Design review: a minibinder against a DinB family protein from Bacteroidota

This site asks a small binder to satisfy several kinds of chemistry at once. Tyrosines, a tryptophan and other nonpolar side chains call for close packing, while lysine and arginine lie on one side and aspartate and glutamate on another. Histidines and exposed backbone groups add polar demands between them. A side chain that suits one patch can therefore be wrong a few residues away. The structures and the outcomes below were all computed, and no binding has been measured in the laboratory.

Target sequence: MKQIPRPLPGTYPAYYASYISDLVGEDLSAALRYVSEDEWRTQEMVPDELWNHRYAPGKWTIKEVFQHIVDVERVFSYRALCIARNERASLPGMDENAYQDESRAGERTVPSIMREMEAVRHSTMELFDNFDDKALSRSGIANGNQITVPALGWIIAGHSAHHMRIIRERYLVQPLPSHGAAFTKALVR

Starting minibinder, 63 residues: EEELTPEEEEMLEMFYRYFYGPDGERRRKHYFPEEFFRGSPREAFIRFRDSEDFEEISGRIFP

Folding the sequences together gives this model.
């Protein structure tokens, strides 16, 4: 198994630094496995009635957040493939709202979304496992930013972990300590 | 006027490309009231960075 350590600062847009530094794992394979476990654990925490709930106007539902994570992983894996294959063209950004509108995530079942997420993650791990040192040394331009192949992999993991934290902190609000109906009413809202 | 760190200057550039590029008007209207974008793009970015929505929305728009 190829070991891909955390990328150095300056090899990705600085915005992603906390996404990467907060991850568990000494290499990309370990980080992706940890994030996969975090996704499944978070999914198990979501009450059935909250999957299509928005905690405030204009916010996504939990299904929409999970679909967004999958879409971003596909996009970032495509960027990694292109750059690893020595692509010289600037790669486009994604319109997250247009993608969300067309996904119709709310009409999918949770098991269906999780099956896609699992399949995409397996593909991601195979892709990165088979890059050689030359491919892992490459950088390119995506969504107007310079970025390296290893950084794309680590941001896939960090982006998922970021959204899993948002779900737990904002969608699954739990009073400390909870013993009653007040907790249930807060979650419905 | 307010000095931004080098990291924040980079985020400002990303914010500018997203909200003030070809689709900027549609994107601004989608996420915030018109008055949120009053003043310069730098001032709007500082409001965005300091808002409760920063972490969630940035994770949606910066990939």

In the starting model, the binder's helix 1 ran past target P13, A14, Y15 and the N143–N145 loop. Helix 2 faced target D95, E96 and N97. Helix 4 met target K59, W60, H162, R165 and I166, and the C-terminal tail reached V72 and F76. This design was the first baseline.

1. The first trial combined E55L and E56K, neighbors on the binder's helix 4. E55 formed a salt bridge with target R165 and a backbone hydrogen bond to H162. E56 bonded to target Y55 and Y171, packed on Y55 and I166, and formed a salt bridge with K59. The pair was predicted to bind much worse, so the baseline stood. The model gave no reliable placement from which to read new contacts. A likely reason is charge: two acids facing basic residues were lost, and one became a lysine.

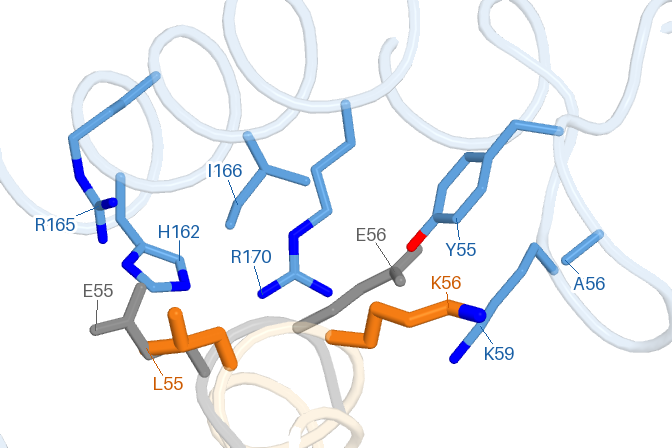
Binder substitutions E56K and E55L laid onto the earlier design's pose, near target Y55, K59, R165 and I166, with the old side chains gray, the new ones orange and the target's residues blue. Throughout, dashed lines are the polar contacts of just the one model drawn; a bond that most other predictions lack is treated as absent in the text.

2. This trial paired E56M with I61Y, both on helix 4. E56 had the contacts just described, and I61 packed on target E96. The combination was computed to be strongly unfavorable, and the baseline was kept. No trustworthy interface emerged for either new side chain. Methionine can pack but carries no charge to pair with target K59, which may explain part of the loss; the share due to I61Y is unknown.

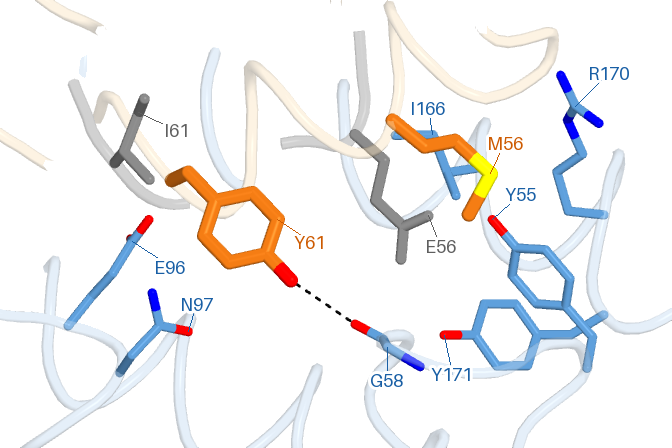
Binder substitutions E56M and I61Y, with target Y55, E96, N97, I166 and Y171.

3. Three substitutions were made together: R17S, E56R and P63L. On helix 1, R17 hydrogen-bonded to the backbone of target N143 and to N145, and packed on G144. E56 held its place near K59, and P63, in the tail, packed on target V72 and F76 with a backbone hydrogen bond to R79. The triple variant ranked far worse and was dropped. Its contacts could not be resolved. Placing arginine near target K59 probably introduced repulsion, but the trial cannot separate that from the other two changes.

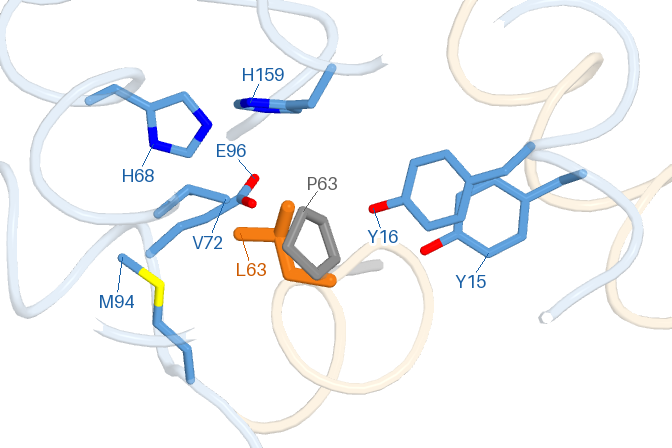
Binder substitution P63L in the tail, with target Y16, H68, V72 and M94.

4. Helix 4 was changed again, with E55D and R60K. E55 paired with target R165 and used its backbone to bond to H162; R60 packed on target W60 and hydrogen-bonded to N97. The pair was predicted to bind better and became the new baseline. D55 kept both of the earlier contacts and also packed on H162, while K60 still packed on W60 but lost the bond to N97. Both substitutions preserved charge, which may be why the surroundings tolerated them. Which one brought the gain is unclear.

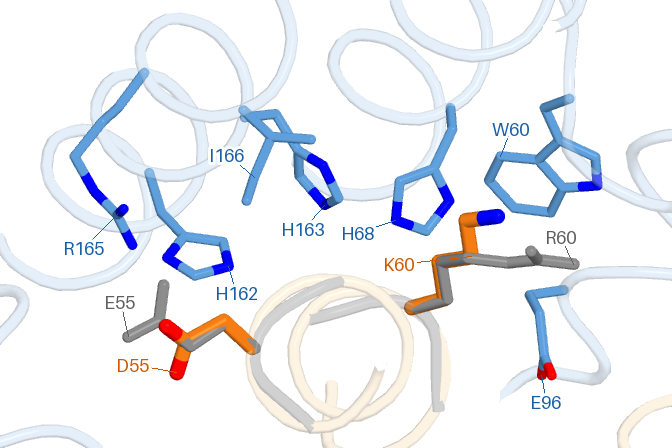
Binder substitutions R60K and E55D, with target W60, H162 and R165.

5. E10F on helix 1 was tried with Y31Q on helix 2. E10 packed on target P13 and hydrogen-bonded to the backbone of A14; Y31 hydrogen-bonded to target E96 and N97. Together they were computed to be much less favorable than the baseline, which stayed in place. The new contacts could not be read with confidence. Phenylalanine cannot replace the hydrogen bond made by E10, and glutamine lacks tyrosine's aromatic ring, so either change could have contributed.

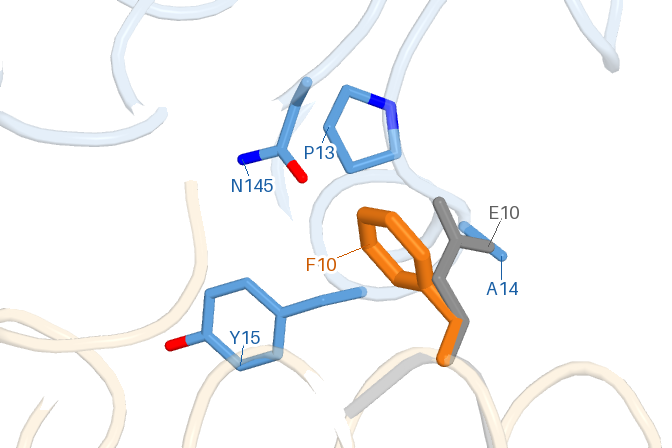
Binder substitution E10F laid onto the earlier design's pose, with target P13, A14, Y15 and N145.

6. The next trial joined E56D to K60F. E56 still contacted target Y55, K59 and I166, and K60 packed on target W60. The result ranked far worse, and the baseline was unchanged. The model offered no dependable view of the altered contacts. Aspartate keeps the negative charge but is shorter than glutamate, so lost reach toward K59 is one plausible cause. K60F, which removed a positive charge, may be another.

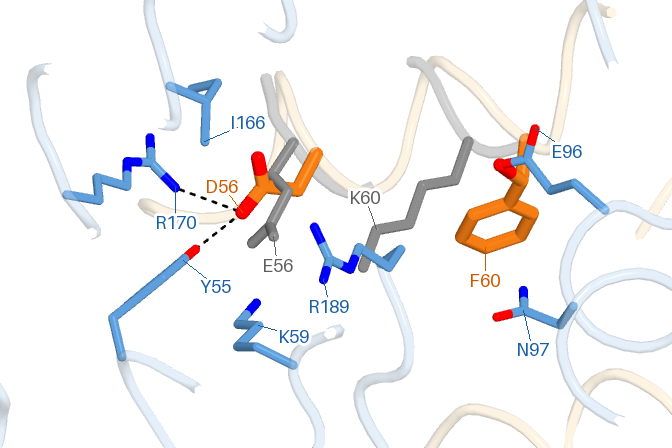
Binder substitutions E56D and K60F, with target Y55, K59, E96, N97 and I166.

7. E10W and Y18N on helix 1 were combined with F62V in the tail. E10 touched target P13 and the backbone of A14. Y18 hydrogen-bonded to and packed on target E96, and F62 packed on Y15 while its backbone bonded to Y16 and N143. The trio was predicted to bind far worse and was not carried forward. Its pose was too uncertain to interpret. Y18N and F62V both took away aromatic surface, a likely cost at a site rich in tyrosine, though E10W may also have hurt.

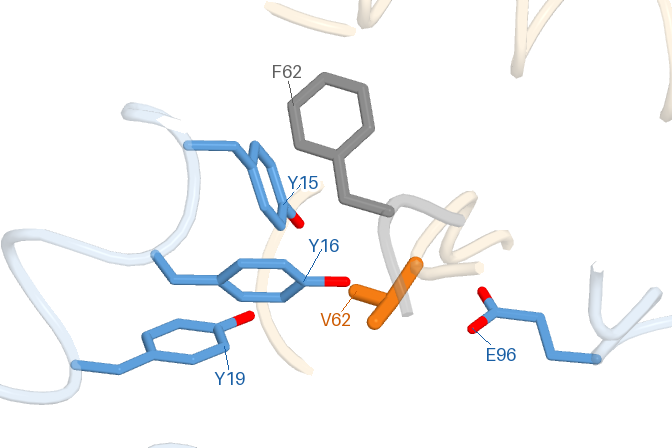
Binder substitution F62V, with target Y15, Y16, Y19 and E96.

8. This trial made E10D, Y18K and D53S. E10 and Y18 had the same partners as before, and D53, on helix 4, formed a salt bridge with target K59. The set was computed to be strongly unfavorable, leaving the baseline as it was. Nothing certain can be said about the replacement contacts. Serine has no charge to offer K59, a probable loss, but the effects of the three substitutions cannot be divided.

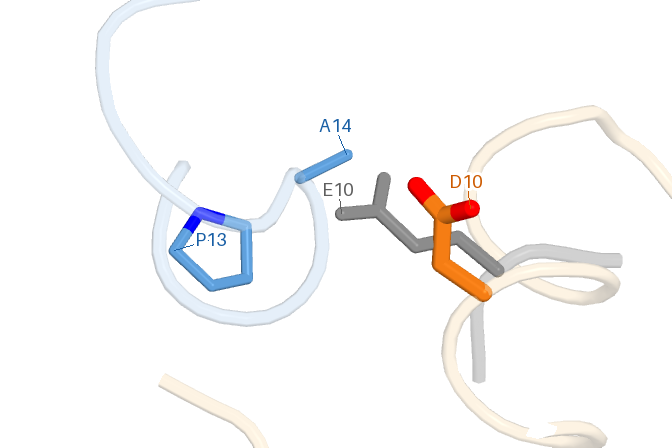
Binder substitution E10D laid onto the earlier design's pose, with target P13 and A14.

9. D23N, H30R and P63I were introduced together. D23, in a loop, sat near target D95, which has the same charge. H30 on helix 2 hydrogen-bonded to and packed on target N97, and P63 packed on V72 and F76. The trio ranked better and became the new baseline. R30 packed on N97 and gained a salt bridge with target D101, while I63 added packing on M94 and a backbone bond to N143. N23 made no steady contact. The binder's R26 lost its salt bridge with D95, D55 its packing on H162, and G59 its backbone bond to H68. Better charge matching near the target's acids is a reasonable explanation, although the gain belongs to the set.

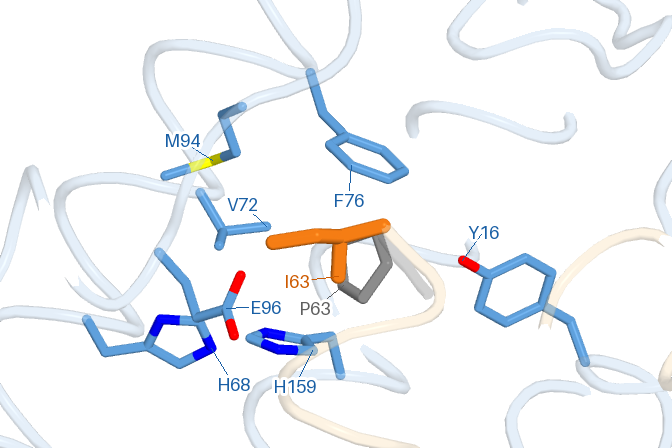
Binder substitution P63I, with target V72, F76 and M94.

10. The substitutions were E52K, E56Y and S58A. E52 made a backbone hydrogen bond to target R170. E56 now formed salt bridges with both K59 and R170, besides its contacts with Y55 and I166, and S58 hydrogen-bonded to and packed on Y15. This variant was predicted to bind much worse, and the baseline held. The modeled pose was not firm enough to show what replaced those contacts. Two acids were lost close to basic target residues, which probably mattered; S58A also removed a polar group.

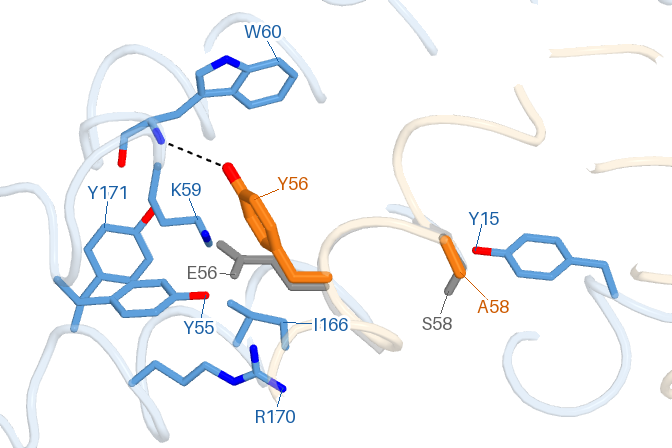
Binder substitutions E56Y and S58A, with target Y15, Y55, K59, I166 and R170.

11. On helix 2, R28W and R30K were combined with F62H in the tail. R28 made only slight contact with target D95. R30 packed on N97 and paired with D101, and F62 packed on Y15 with a backbone bond to Y16. The combination was computed to be far less favorable and was set aside. No settled contacts could be assigned. Histidine is more polar than phenylalanine and may pack less well on Y15, but the two helix 2 changes could be equally responsible.

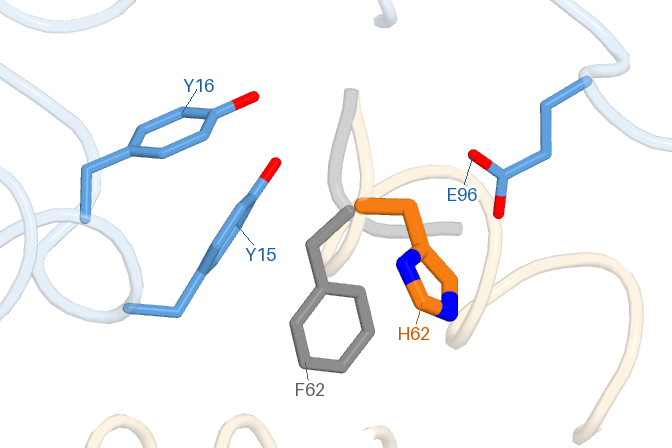
Binder substitution F62H, with target Y15, Y16 and E96.

12. Y18W was paired with D55M. Y18 hydrogen-bonded to and packed on target E96. D55 formed a salt bridge with R165 and a backbone bond to H162, packed on I166, and lay near the like charge of E169. The pair ranked far worse, so the baseline remained. W18 packed on D95 and E96 without the hydrogen bond; M55 kept the backbone bond and packed on H162, but lost the salt bridge. Elsewhere the binder's R27 gained a salt bridge with D95 and G59 a backbone bond to H68, while M14 lost packing on P13, R17 its bond to N145, and E56 its salt bridge with R170. The lost polar and charged pairings probably outweighed the added packing.

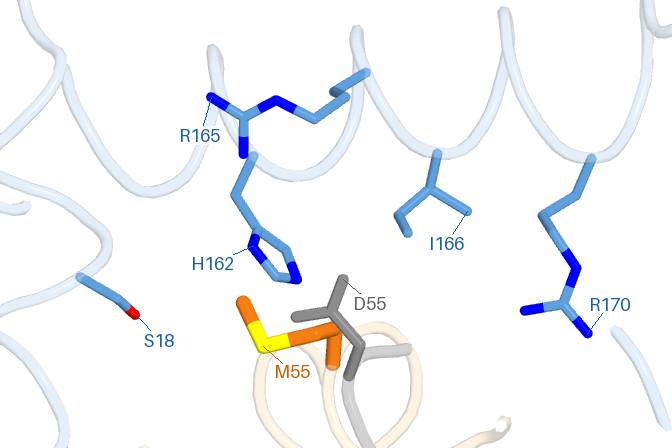
Binder substitution D55M, with target H162, R165 and I166.

13. E7A on helix 1 accompanied E34D in a loop. E7 packed on target A14, and E34 had no steady contact with the target. The pair was predicted to bind better and became the new baseline. A7 only grazed A14, and D34 remained without a steady partner. The binder's R26 regained its salt bridge with D95, and E56 gained packing on K59. The direct contacts of the substituted residues do not explain the improvement.

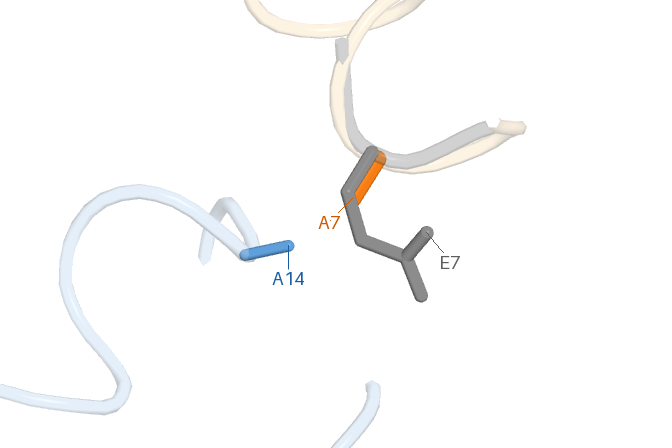
Binder substitution E7A beside target A14.

14. R27H and Y31F on helix 2 were tried with D53G on helix 4. R27 made slight contact with target D95, Y31 hydrogen-bonded to E96 and N97 and packed on N97, and D53 formed a salt bridge with K59. Together they were computed to be strongly unfavorable, and the baseline was retained. F31 still packed on N97 but lost both hydrogen bonds, G53 made only marginal contact with R170, and H27 stayed at the edge of D95. Y18 gained a bond to N97 and I61 packing on E96; E56 lost packing on K59, and G59 its backbone bond to Y15. The missing polar and charged partners are the likeliest cause.

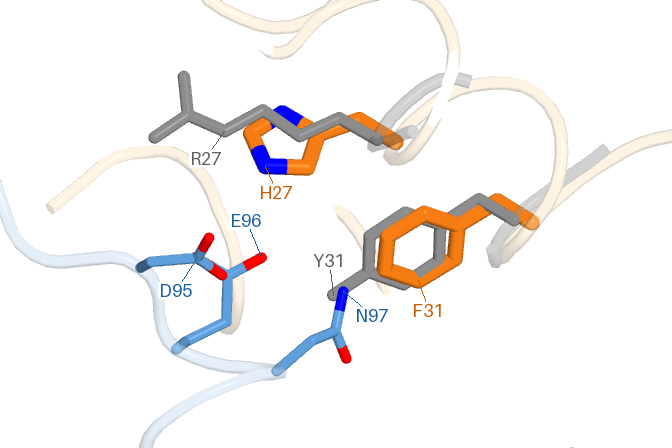
Binder substitutions Y31F and R27H, with target D95, E96 and N97.

15. E10F, E52D and I63L were made together. E10 packed on target P13 and hydrogen-bonded to the backbone of A14, E52 made a backbone bond to R170, and I63 packed on V72, F76 and M94. The set ranked far worse and was not adopted. F10 packed on P13, Y15 and N145 but lost the bond to A14. D52 kept its backbone bond, and L63 lost M94 while gaining a backbone bond to R79. M14 also lost packing on P13, R17 on G144, and G59 its backbone bond to Y15. The extra packing by F10 apparently did not repay the lost hydrogen bond and disturbed neighbors.

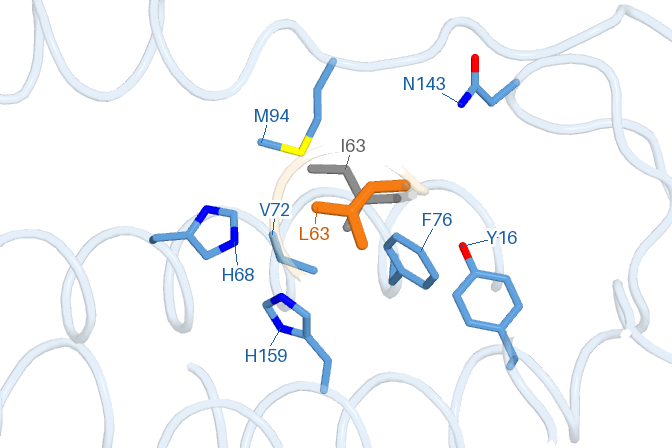
Binder substitution I63L, with target V72, F76, M94 and N143.

The best design overall was the baseline set in trial 13. It carries E7A, D23N, H30R, E34D, E55D, R60K and P63I, and is predicted to bind far better than the starting design.

Final minibinder: EEELTPAEEEMLEMFYRYFYGPNGERRRKRYFPDEFFRGSPREAFIRFRDSEDFDEISGKIFI

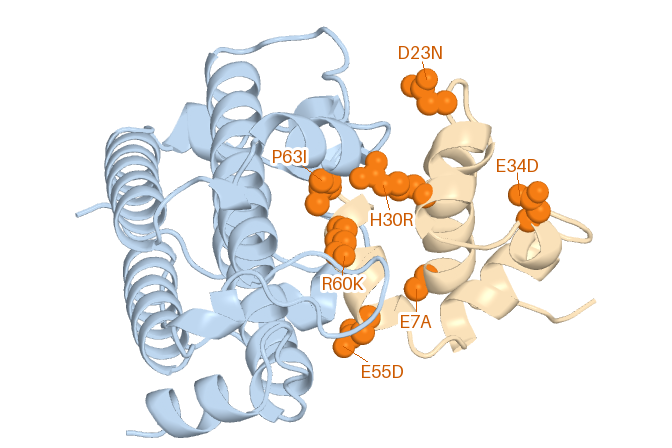
The whole final complex, with the target pale blue, the binder pale orange, and the side chains that differ from the start as orange spheres.

What this target wants from a binder, as far as the predictions show, is matched charge around a packed aromatic core. Near target K59, R165 and R170, they favor acids at binder positions 53, 55 and 56. Position 55 accepted aspartate, whereas every replacement of E56 came in a losing set, including the shorter acid. Near target D95 and D101, they favor basic residues at 26 and 30, and lysine at 60 was compatible with packing on W60.

Tyrosines at 18 and 31 supplied both an aromatic ring and hydrogen bonds to the E96–N97 patch, and F62 packed on Y15. No replacement at these three positions appeared in a winning set. E10 is best kept for its contacts with P13 and A14, since aromatic residues and aspartate there all fell in losing sets. At position 63, isoleucine is the favored choice over V72, F76 and M94; leucine twice came in losing sets.

The predictions advise against removing or reversing the acids facing the basic patch, and against trading polar contacts for bulk alone. Because every trial changed more than one residue, these lessons are strongest where several variants agree and remain tentative for any single substitution.